Side-chain changes in a minibinder against a Kordiimonadales SRPBCC domain-containing protein

The starting design is an 87-residue, three-helix minibinder that lies against its target, an SRPBCC domain-containing protein from Kordiimonadales, mainly through helices 1 and 3. All structures and binding effects here are computational estimates, and none has been tested experimentally.

Target: MQDITRKLWIDAPIETVWSYLADPVKLGRWLMRVDGPLKAGERFRFVYDATKIQCGDGEVACHVREMTPPRRFVFNWTFTEIAGVDTLVAIDLASVNGGTDLTLTHSGWGAVAEAVRAEQVESHSDGWAEHLAIMEELITGKSVVGWEDRMLAALKAG

Starting design: SEGKRRRLLRLIGFMIIQLNNELDYASPEEREEKLRFRAFLKGQYAKTKAAAALPEEEMARALEIYRQQTINRLEEHMAFMRRVQAQ

Predicted complex (target, then binder):
């Protein structure tokens, strides 16, 4: 299985970081607009917004498997391009050195059709890195002003 | 070129997300420009996505054009914001 794993340390208390996972408005600021409850056992969707162009053109259907504040949020993730195969996202938080260690894993890709698997894994791996960076920037107040210079450099690099 | 296409899509998408996060904090003049830039980026996204249907040589040329257009518009956005924030 080729799991996606992303790790970062965020200079903020665990409760603050947790609020960016558990509050649908805050989650929508860095990932996708949330439609439905963020509660264990419930289903919700990340919905297409003209402002969120990632992972495909439609909705992502999710099912909350676990929500253990402030440490663990686990949900299934599926969408049209993977023909309804349920992948799994798990986000774990821990207080470390006055901030928060965040570990995100995205698994279940082995059941996705071979023809699209590598593309979808790469796209989601890169997407998670970019979106988690946005979340960190929102939480820590860094670099909203600086993103333009970073993107200009990235575009010029070819 | 498919790798370059996916990278360009990701960069454009990232910028759209940043603009949306900024809209709630923008003055009316800043908001107007951010909305114009977002509309431009949505167009670039659609064109870059559609480029997947092009023959390799054509795709490579189209992606270069779209990349340069996006650079130019981002520079225009940055200049606009500097002017407004200097007021």
């Amino acid at each position: 299985m080729q799991d996606i794993t992303r790790k970062l340390w965020i200079d903020a208390p665990i409760e603050t970081v947790w609020s960016y996972l558990a509050d649908p408005v805050k989650l929508g600021r860095w990932l996708m607009r949330v439609d439905g409850p963020l509660k264990a056992g419930e289903r919700f969707r990340f919905v297409y917004d003209a402002t969120k162009i990632q992972c495909g053109d439609g909705e992502v259907a999710c099912h909350v498997r676990e929500m253990t504040p402030p440490r663990r949020f686990v949900f299934n993730w599926t969408f049209t391009e993977i023909a309804g195969v349920d992948t799994l996202v798990a986000i774990d938080l821990a207080s470390v050195n006055g901030g928060t260690d965040l570990t995100l894993t995205h698994s279940g890709w082995g059941a996705v059709a071979e023809a699209v698997r590598a593309e979808q894994v790469e796209s989601h791996s890169d997407g998670w890195a970019e979106h988690l960076a946005i979340m960190e920037e929102l939480i820590t107040g860094k670099s909203v002003v600086g993103w333009e210079d970073r993107m200009l450099a990235a575009l010029k690099a070819g | 070129s498919e790798g370059k296409r996916r990278r360009l899509l990701r960069l454009i998408g990232f910028m759209i997300i940043q603009l949306n996060n900024e809209l709630d904090y923008a003055s009316p003049e800043e908001r107007e420009e951010k909305l114009r830039f977002r509309a431009f980026l949505k167009g670039q996204y659609a064109k870059t996505k559609a480029a997947a249907a092009l023959p390799e040589e054509e795709m490579a040329r189209a992606l270069e054009i779209y990349r340069q257009q996006t650079i130019n518009r981002l520079e225009e956005h940055m200049a606009f914001m500097r002017r407004v924030q200097a007021q």

On binder helix 1, Leu11, Phe14, Met15, Gln18 and Leu19 cover a largely hydrophobic target surface that includes Ile134, Trp147, Met151 and Leu155, while Glu22 hydrogen-bonds to that tryptophan. Helix 3 sets Thr70, Ile71, Leu74 and Met78 along the target helix running from Glu148 to Lys156. The design serves as the reference until a variant surpasses it.

Trial 1. With Phe37Lys, Ile71Thr and Leu74Pro together, the predicted binding outlook is strongly negative. No reliable pose emerges. Ile71 had rested on target Leu155 and Lys156, and Leu74 on target Glu148, Met151 and Leu152, whereas Phe37 only grazed target Trp147. Proline probably disrupts helix 3, though the other substitutions may share the blame.

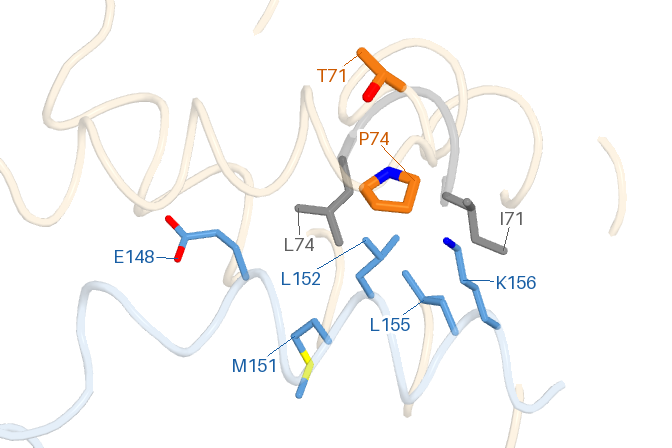
Leu74Pro and Ile71Thr are overlaid on the earlier pose near target Glu148, Met151, Leu152, Leu155 and Lys156, with old side chains gray, new ones orange and target residues blue. Here and below, any dashes link polar atoms that lie close in one sampled model; the text counts only contacts that most of the models share.

Trial 2. Against the target, Leu74Tyr makes for a worse predicted binder. The ring keeps target Met151 and Leu152 but trades Glu148 for Leu155. The pose moves, and binder Leu19 leaves target Trp147 at the neighboring helix. I suspect this site is sized for leucine, so a bulkier residue displaces the binder.

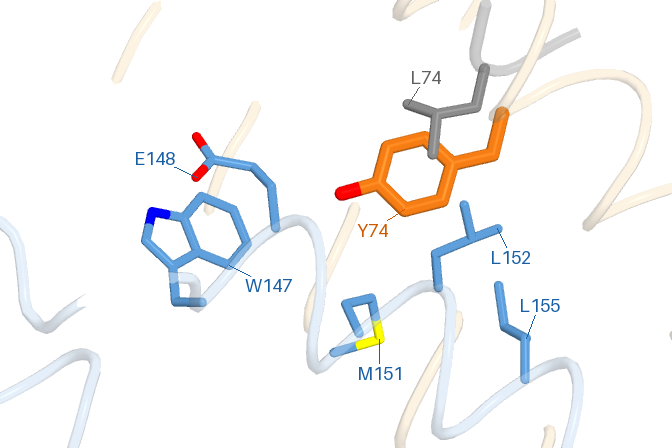
Leu74Tyr is shown with target Trp147, Glu148, Met151, Leu152 and Leu155.

Trial 3. The Gln18Met variant is predicted to bind better and becomes the reference. Glutamine lay against target Trp147; methionine keeps that contact and also reaches Ile134. A flexible, nonpolar chain plausibly suits this greasy surface better than an amide. The binder also resettles, bringing its Ile17 onto target Met32 and Tyr48 while releasing target Ile53 and Asp57.

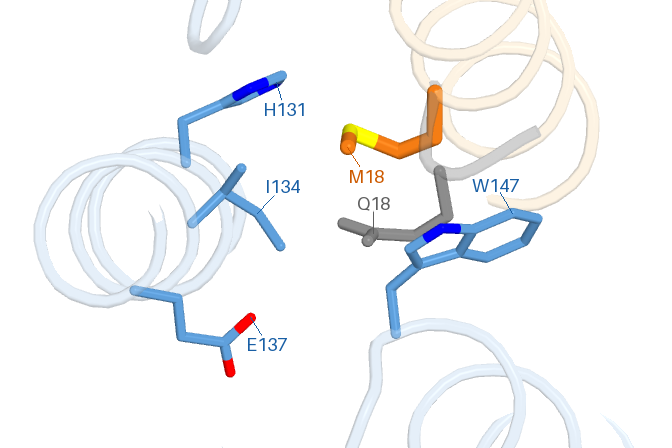
Gln18Met is shown among target His131, Ile134, Glu137 and Trp147.

Trial 4. For Arg10Leu, the modeled binding outlook is negative. Arginine leaned on target Ser123, while leucine merely brushes His131. This part of the target helix is polar and acidic, which probably favors a long, basic side chain over a short hydrophobic one.

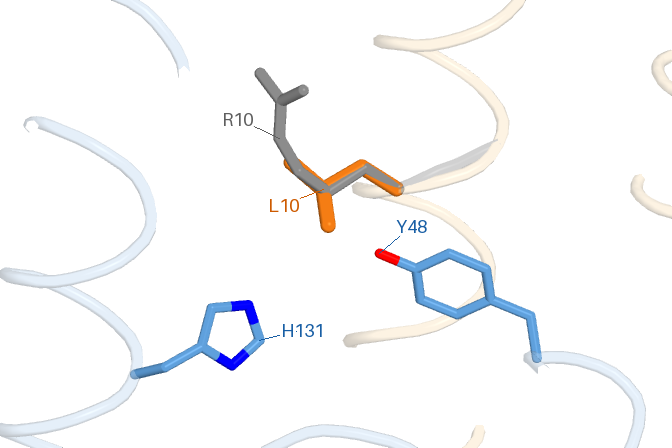
Arg10Leu is shown near target Tyr48 and His131, with the old binder overlaid on the new pose.

Trial 5. Asn21Asp, Tyr25Trp and Lys42Asp together make for a weaker predicted binder. Asn21 and Tyr25 both hydrogen-bonded to target Arg29, the former through the arginine's backbone; Asp21 hardly reaches it, and Trp25 finds no lasting partner. Asp42 gains a salt bridge to target Lys52, but the pose changes and binder Phe14 loses target Glu130 and Trp147. The new ion pair apparently cannot compensate.

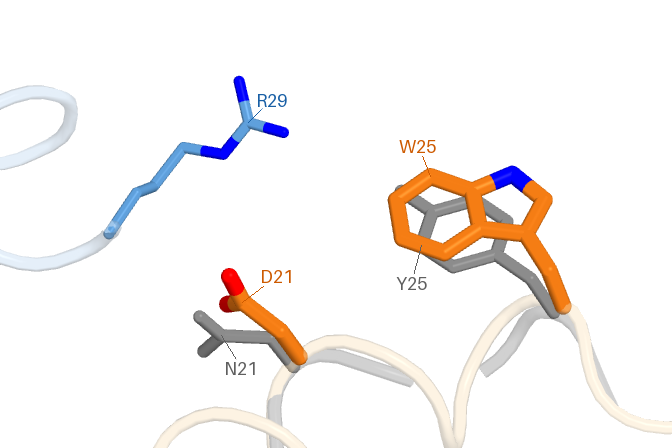
Asn21Asp and Tyr25Trp are shown beside target Arg29, with the old binder overlaid on the new pose.

Trial 6. The Phe14Val variant is expected to bind less well and is dropped. Phenylalanine spanned target Glu130, His131, Trp147 and Met151, bridging two helices, and valine retains only Met151. The small, branched side chain seems unable to fill the space, even though binder Arg10 picks up a salt bridge to target Glu130.

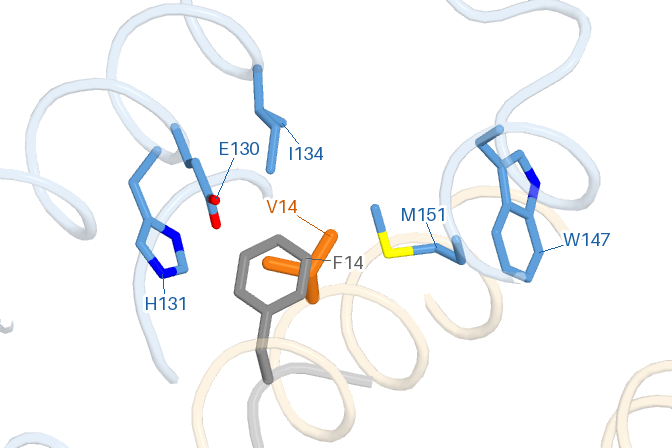
Phe14Val is shown with target Glu130, His131, Ile134, Trp147 and Met151.

Trial 7. With Glu32Ala, Gly43Glu and Met78Arg, the predicted binding outlook is positive, and all three pass into the reference. Positions 32 and 43 have no persistent target contact before or after. Arg78 preserves methionine's packing on target Glu148 and Leu152 and adds a salt bridge to Asp149, while binder His77 now hydrogen-bonds to target Glu148. Charge complementarity is an attractive explanation, but the arginine is never tested alone.

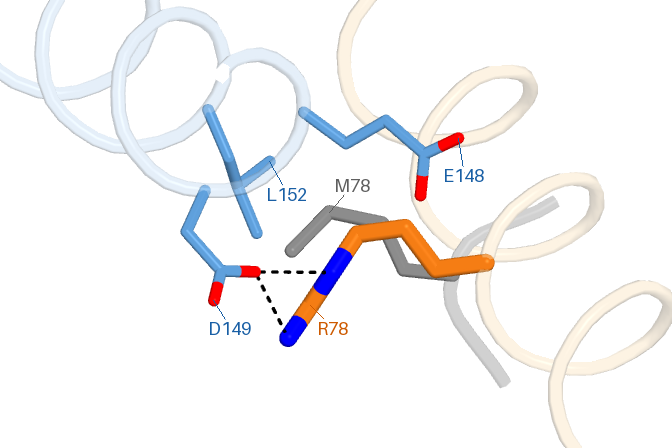
Met78Arg is shown against target Glu148, Asp149 and Leu152.

Trial 8. Leu19Trp makes for a poorer binder in the model. The indole stays on target Trp147, as leucine did, and extends to Glu148. Binder His77, however, loses both its hydrogen bond and its packing with that glutamate. The larger ring may be crowding out a useful interaction.

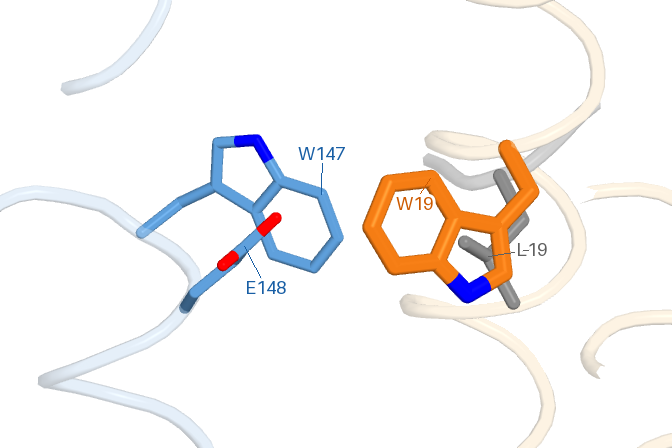
Leu19Trp is shown beside target Trp147 and Glu148.

Trial 9. The variant combining Arg6Val, Phe14Leu and Leu74Ile is predicted to bind worse and is set aside. Val6 forfeits the salt bridge to target Glu119, Leu14 falls short of target Trp147, and Ile74 keeps target Leu152 but loses Glu148 and Met151. The pose also moves. Each substitution thins the interface, so the loss cannot be assigned to any one.

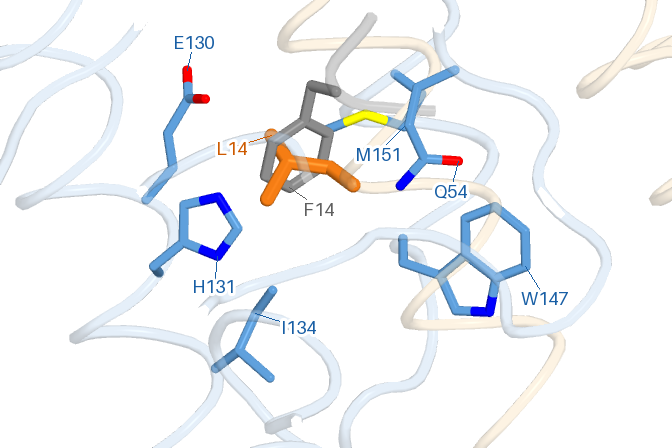
Phe14Leu is shown with target Gln54, Glu130, His131, Ile134, Trp147 and Met151.

Trial 10. For Phe14Glu, Leu19Asp and Asn21His, the computed binding outlook is sharply negative. Glu14 holds only target Met151, and Asp19 remains against target Trp147. His21 exchanges a backbone hydrogen bond to target Leu31 for one to Arg29 and adds packing on Trp30 and Ile134. Placing carboxylates on a hydrophobic surface flanked by acids is the likeliest cost, although the effects are not separated.

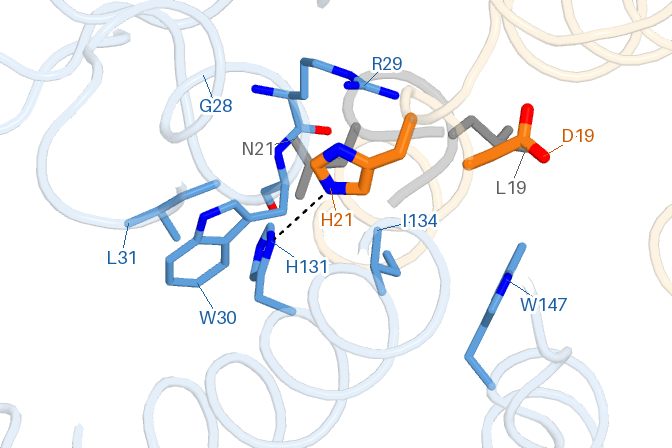
Asn21His and Leu19Asp are shown near target Arg29, Trp30, Leu31, Ile134 and Trp147, with the old binder overlaid on the new pose.

Trial 11. Against the target, Phe14Tyr makes for a much worse predicted binder. The ring keeps target Trp147 and Met151, leaves Glu130 and His131 for Ile134, and hydrogen-bonds to Arg150. The whole binder moves, breaking its Arg10 salt bridge to target Asp126 and its Asn21 bond to target Leu31. Presumably the hydroxyl does not fit where phenylalanine sat, and the new contacts come at the price of the old pose.

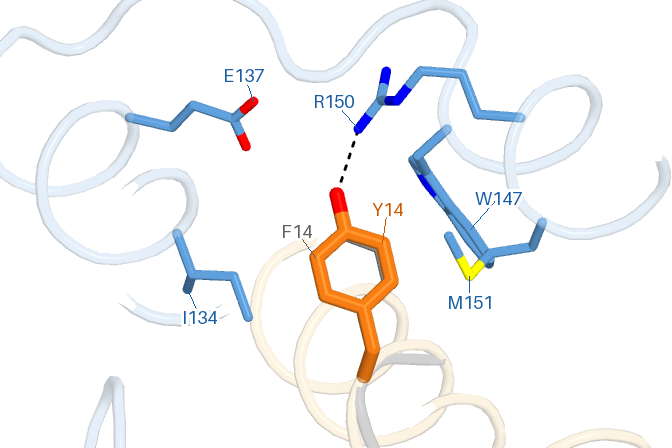
Phe14Tyr is shown with target Ile134, Glu137, Trp147, Arg150 and Met151, with the old binder overlaid on the new pose.

Trial 12. The Glu22Met variant is expected to bind far more weakly and is dropped. Glutamate sat close to the like-charged target Glu148, but it also packed against and hydrogen-bonded to Trp147. Methionine does neither and only skims target Arg29. I infer that holding the tryptophan matters much more than relieving the repulsion.

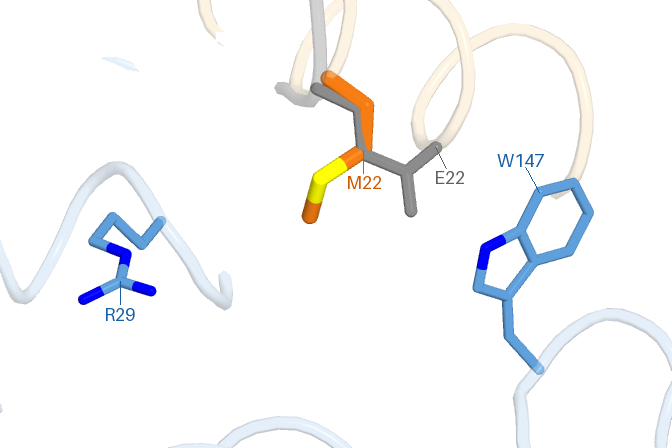
Glu22Met is shown with target Arg29 and Trp147.

Trial 13. With Tyr25Asp, Arg38Lys and Arg82Ser, the predicted binding outlook is markedly negative. Tyr25 had packed on target Arg29, Arg38 had paired with target Asp49, and Arg82 had lightly touched target Asp149. None of the replacements stays in contact, and the pose slips. Losing these peripheral holds together may unsettle the binder, but their shares are unknown.

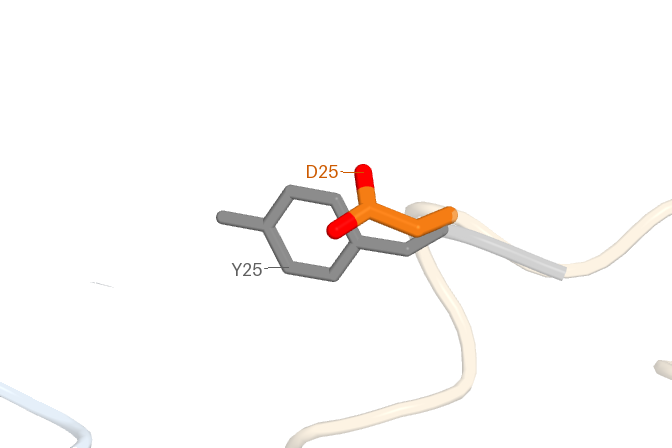
Tyr25Asp is shown with the old binder overlaid on the new pose and no target residue near enough to draw.

Trial 14. Ile65Glu makes for a better predicted binder and is carried forward as the reference. Neither residue at this helix 3 position engages the target consistently, and elsewhere the binder only loses packing on target Thr51 and Ile53. The contacts do not explain the gain.

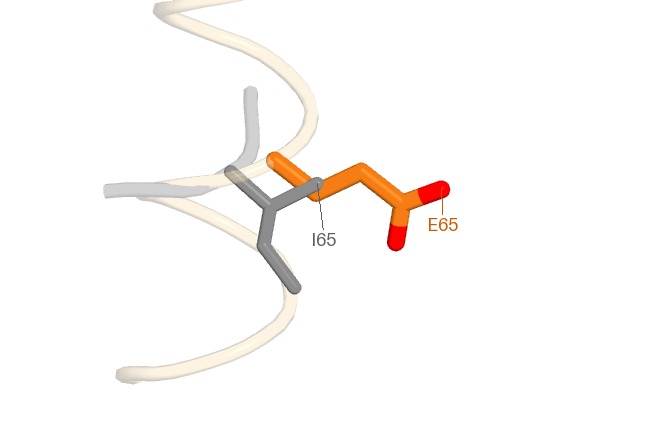
Ile65Glu is shown with no target residue near enough to draw.

Trial 15. The Thr70Pro variant is predicted to bind much worse and is discarded. Threonine rested on target Leu155; with proline, the model gives no dependable pose. Proline lacks the backbone NH that a helix needs, so it probably distorts helix 3 along its binding face.

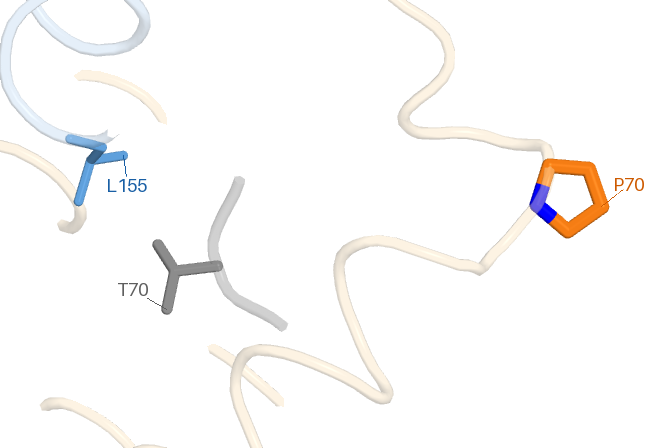
Thr70Pro is overlaid on the earlier pose beside target Leu155.

Trial 16. For Tyr25Phe, Arg38Ile and Asn72Asp, the modeled binding outlook is positive, and the variant becomes the reference. Phe25 moves from target Arg29 to the nonpolar Val25, while positions 38 and 72 have no stable target partner in either design. Binder Asn20 and Asn21 gain hydrogen bonds to the backbone of target Val47 and Arg33, respectively. This end of helix 1 may be better seated, though no single substitution can claim the credit.

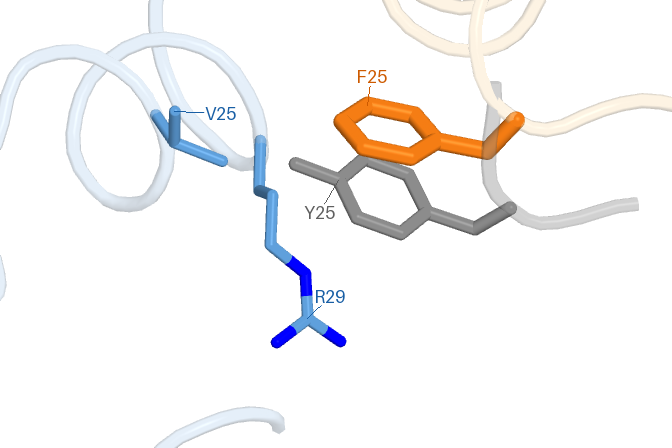
Tyr25Phe is shown with target Val25 and Arg29.

That variant is the best design overall, with a confidently modeled interface and predicted binding far better than at the start. It carries Gln18Met, Tyr25Phe, Glu32Ala, Arg38Ile, Gly43Glu, Ile65Glu, Asn72Asp and Met78Arg.

Final design: SEGKRRRLLRLIGFMIIMLNNELDFASPEERAEKLRFIAFLKEQYAKTKAAAALPEEEMARALEEYRQQTIDRLEEHRAFMRRVQAQ

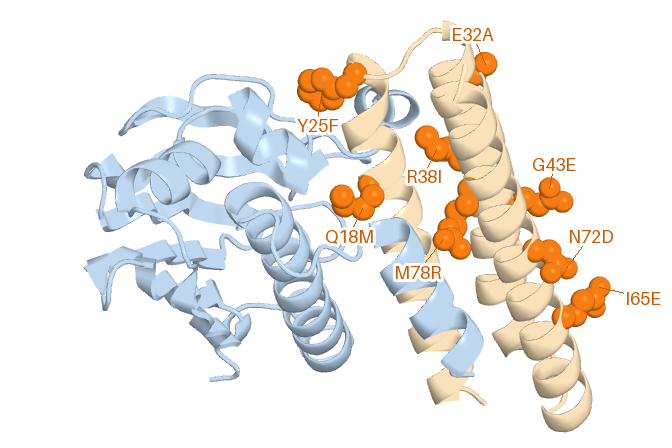
The final complex has the target in pale blue, the binder in pale orange and the side chains that differ from the start as orange spheres.

The predictions favor a closely fitted hydrophobic core over target Trp147, Met151, Leu152 and Leu155. On the binder, that means phenylalanine at 14, methionine at 18 and leucine at 19 and 74, supported by Leu11, Met15 and Ile71, which are not tested individually. Around this core, the models favor binder Glu22 bonding to target Trp147 and Arg10 facing target Ser123 and Asp126. With less certainty, they favor binder Arg78 at target Asp149, Asn21 against the target backbone and Phe25 on target Val25.

They disfavor proline within helix 3, smaller or more polar residues at 14, bulky aromatics at 19 and 74, and probably carboxylates in the hydrophobic core. A new contact is rarely predicted to pay when it displaces the established ones.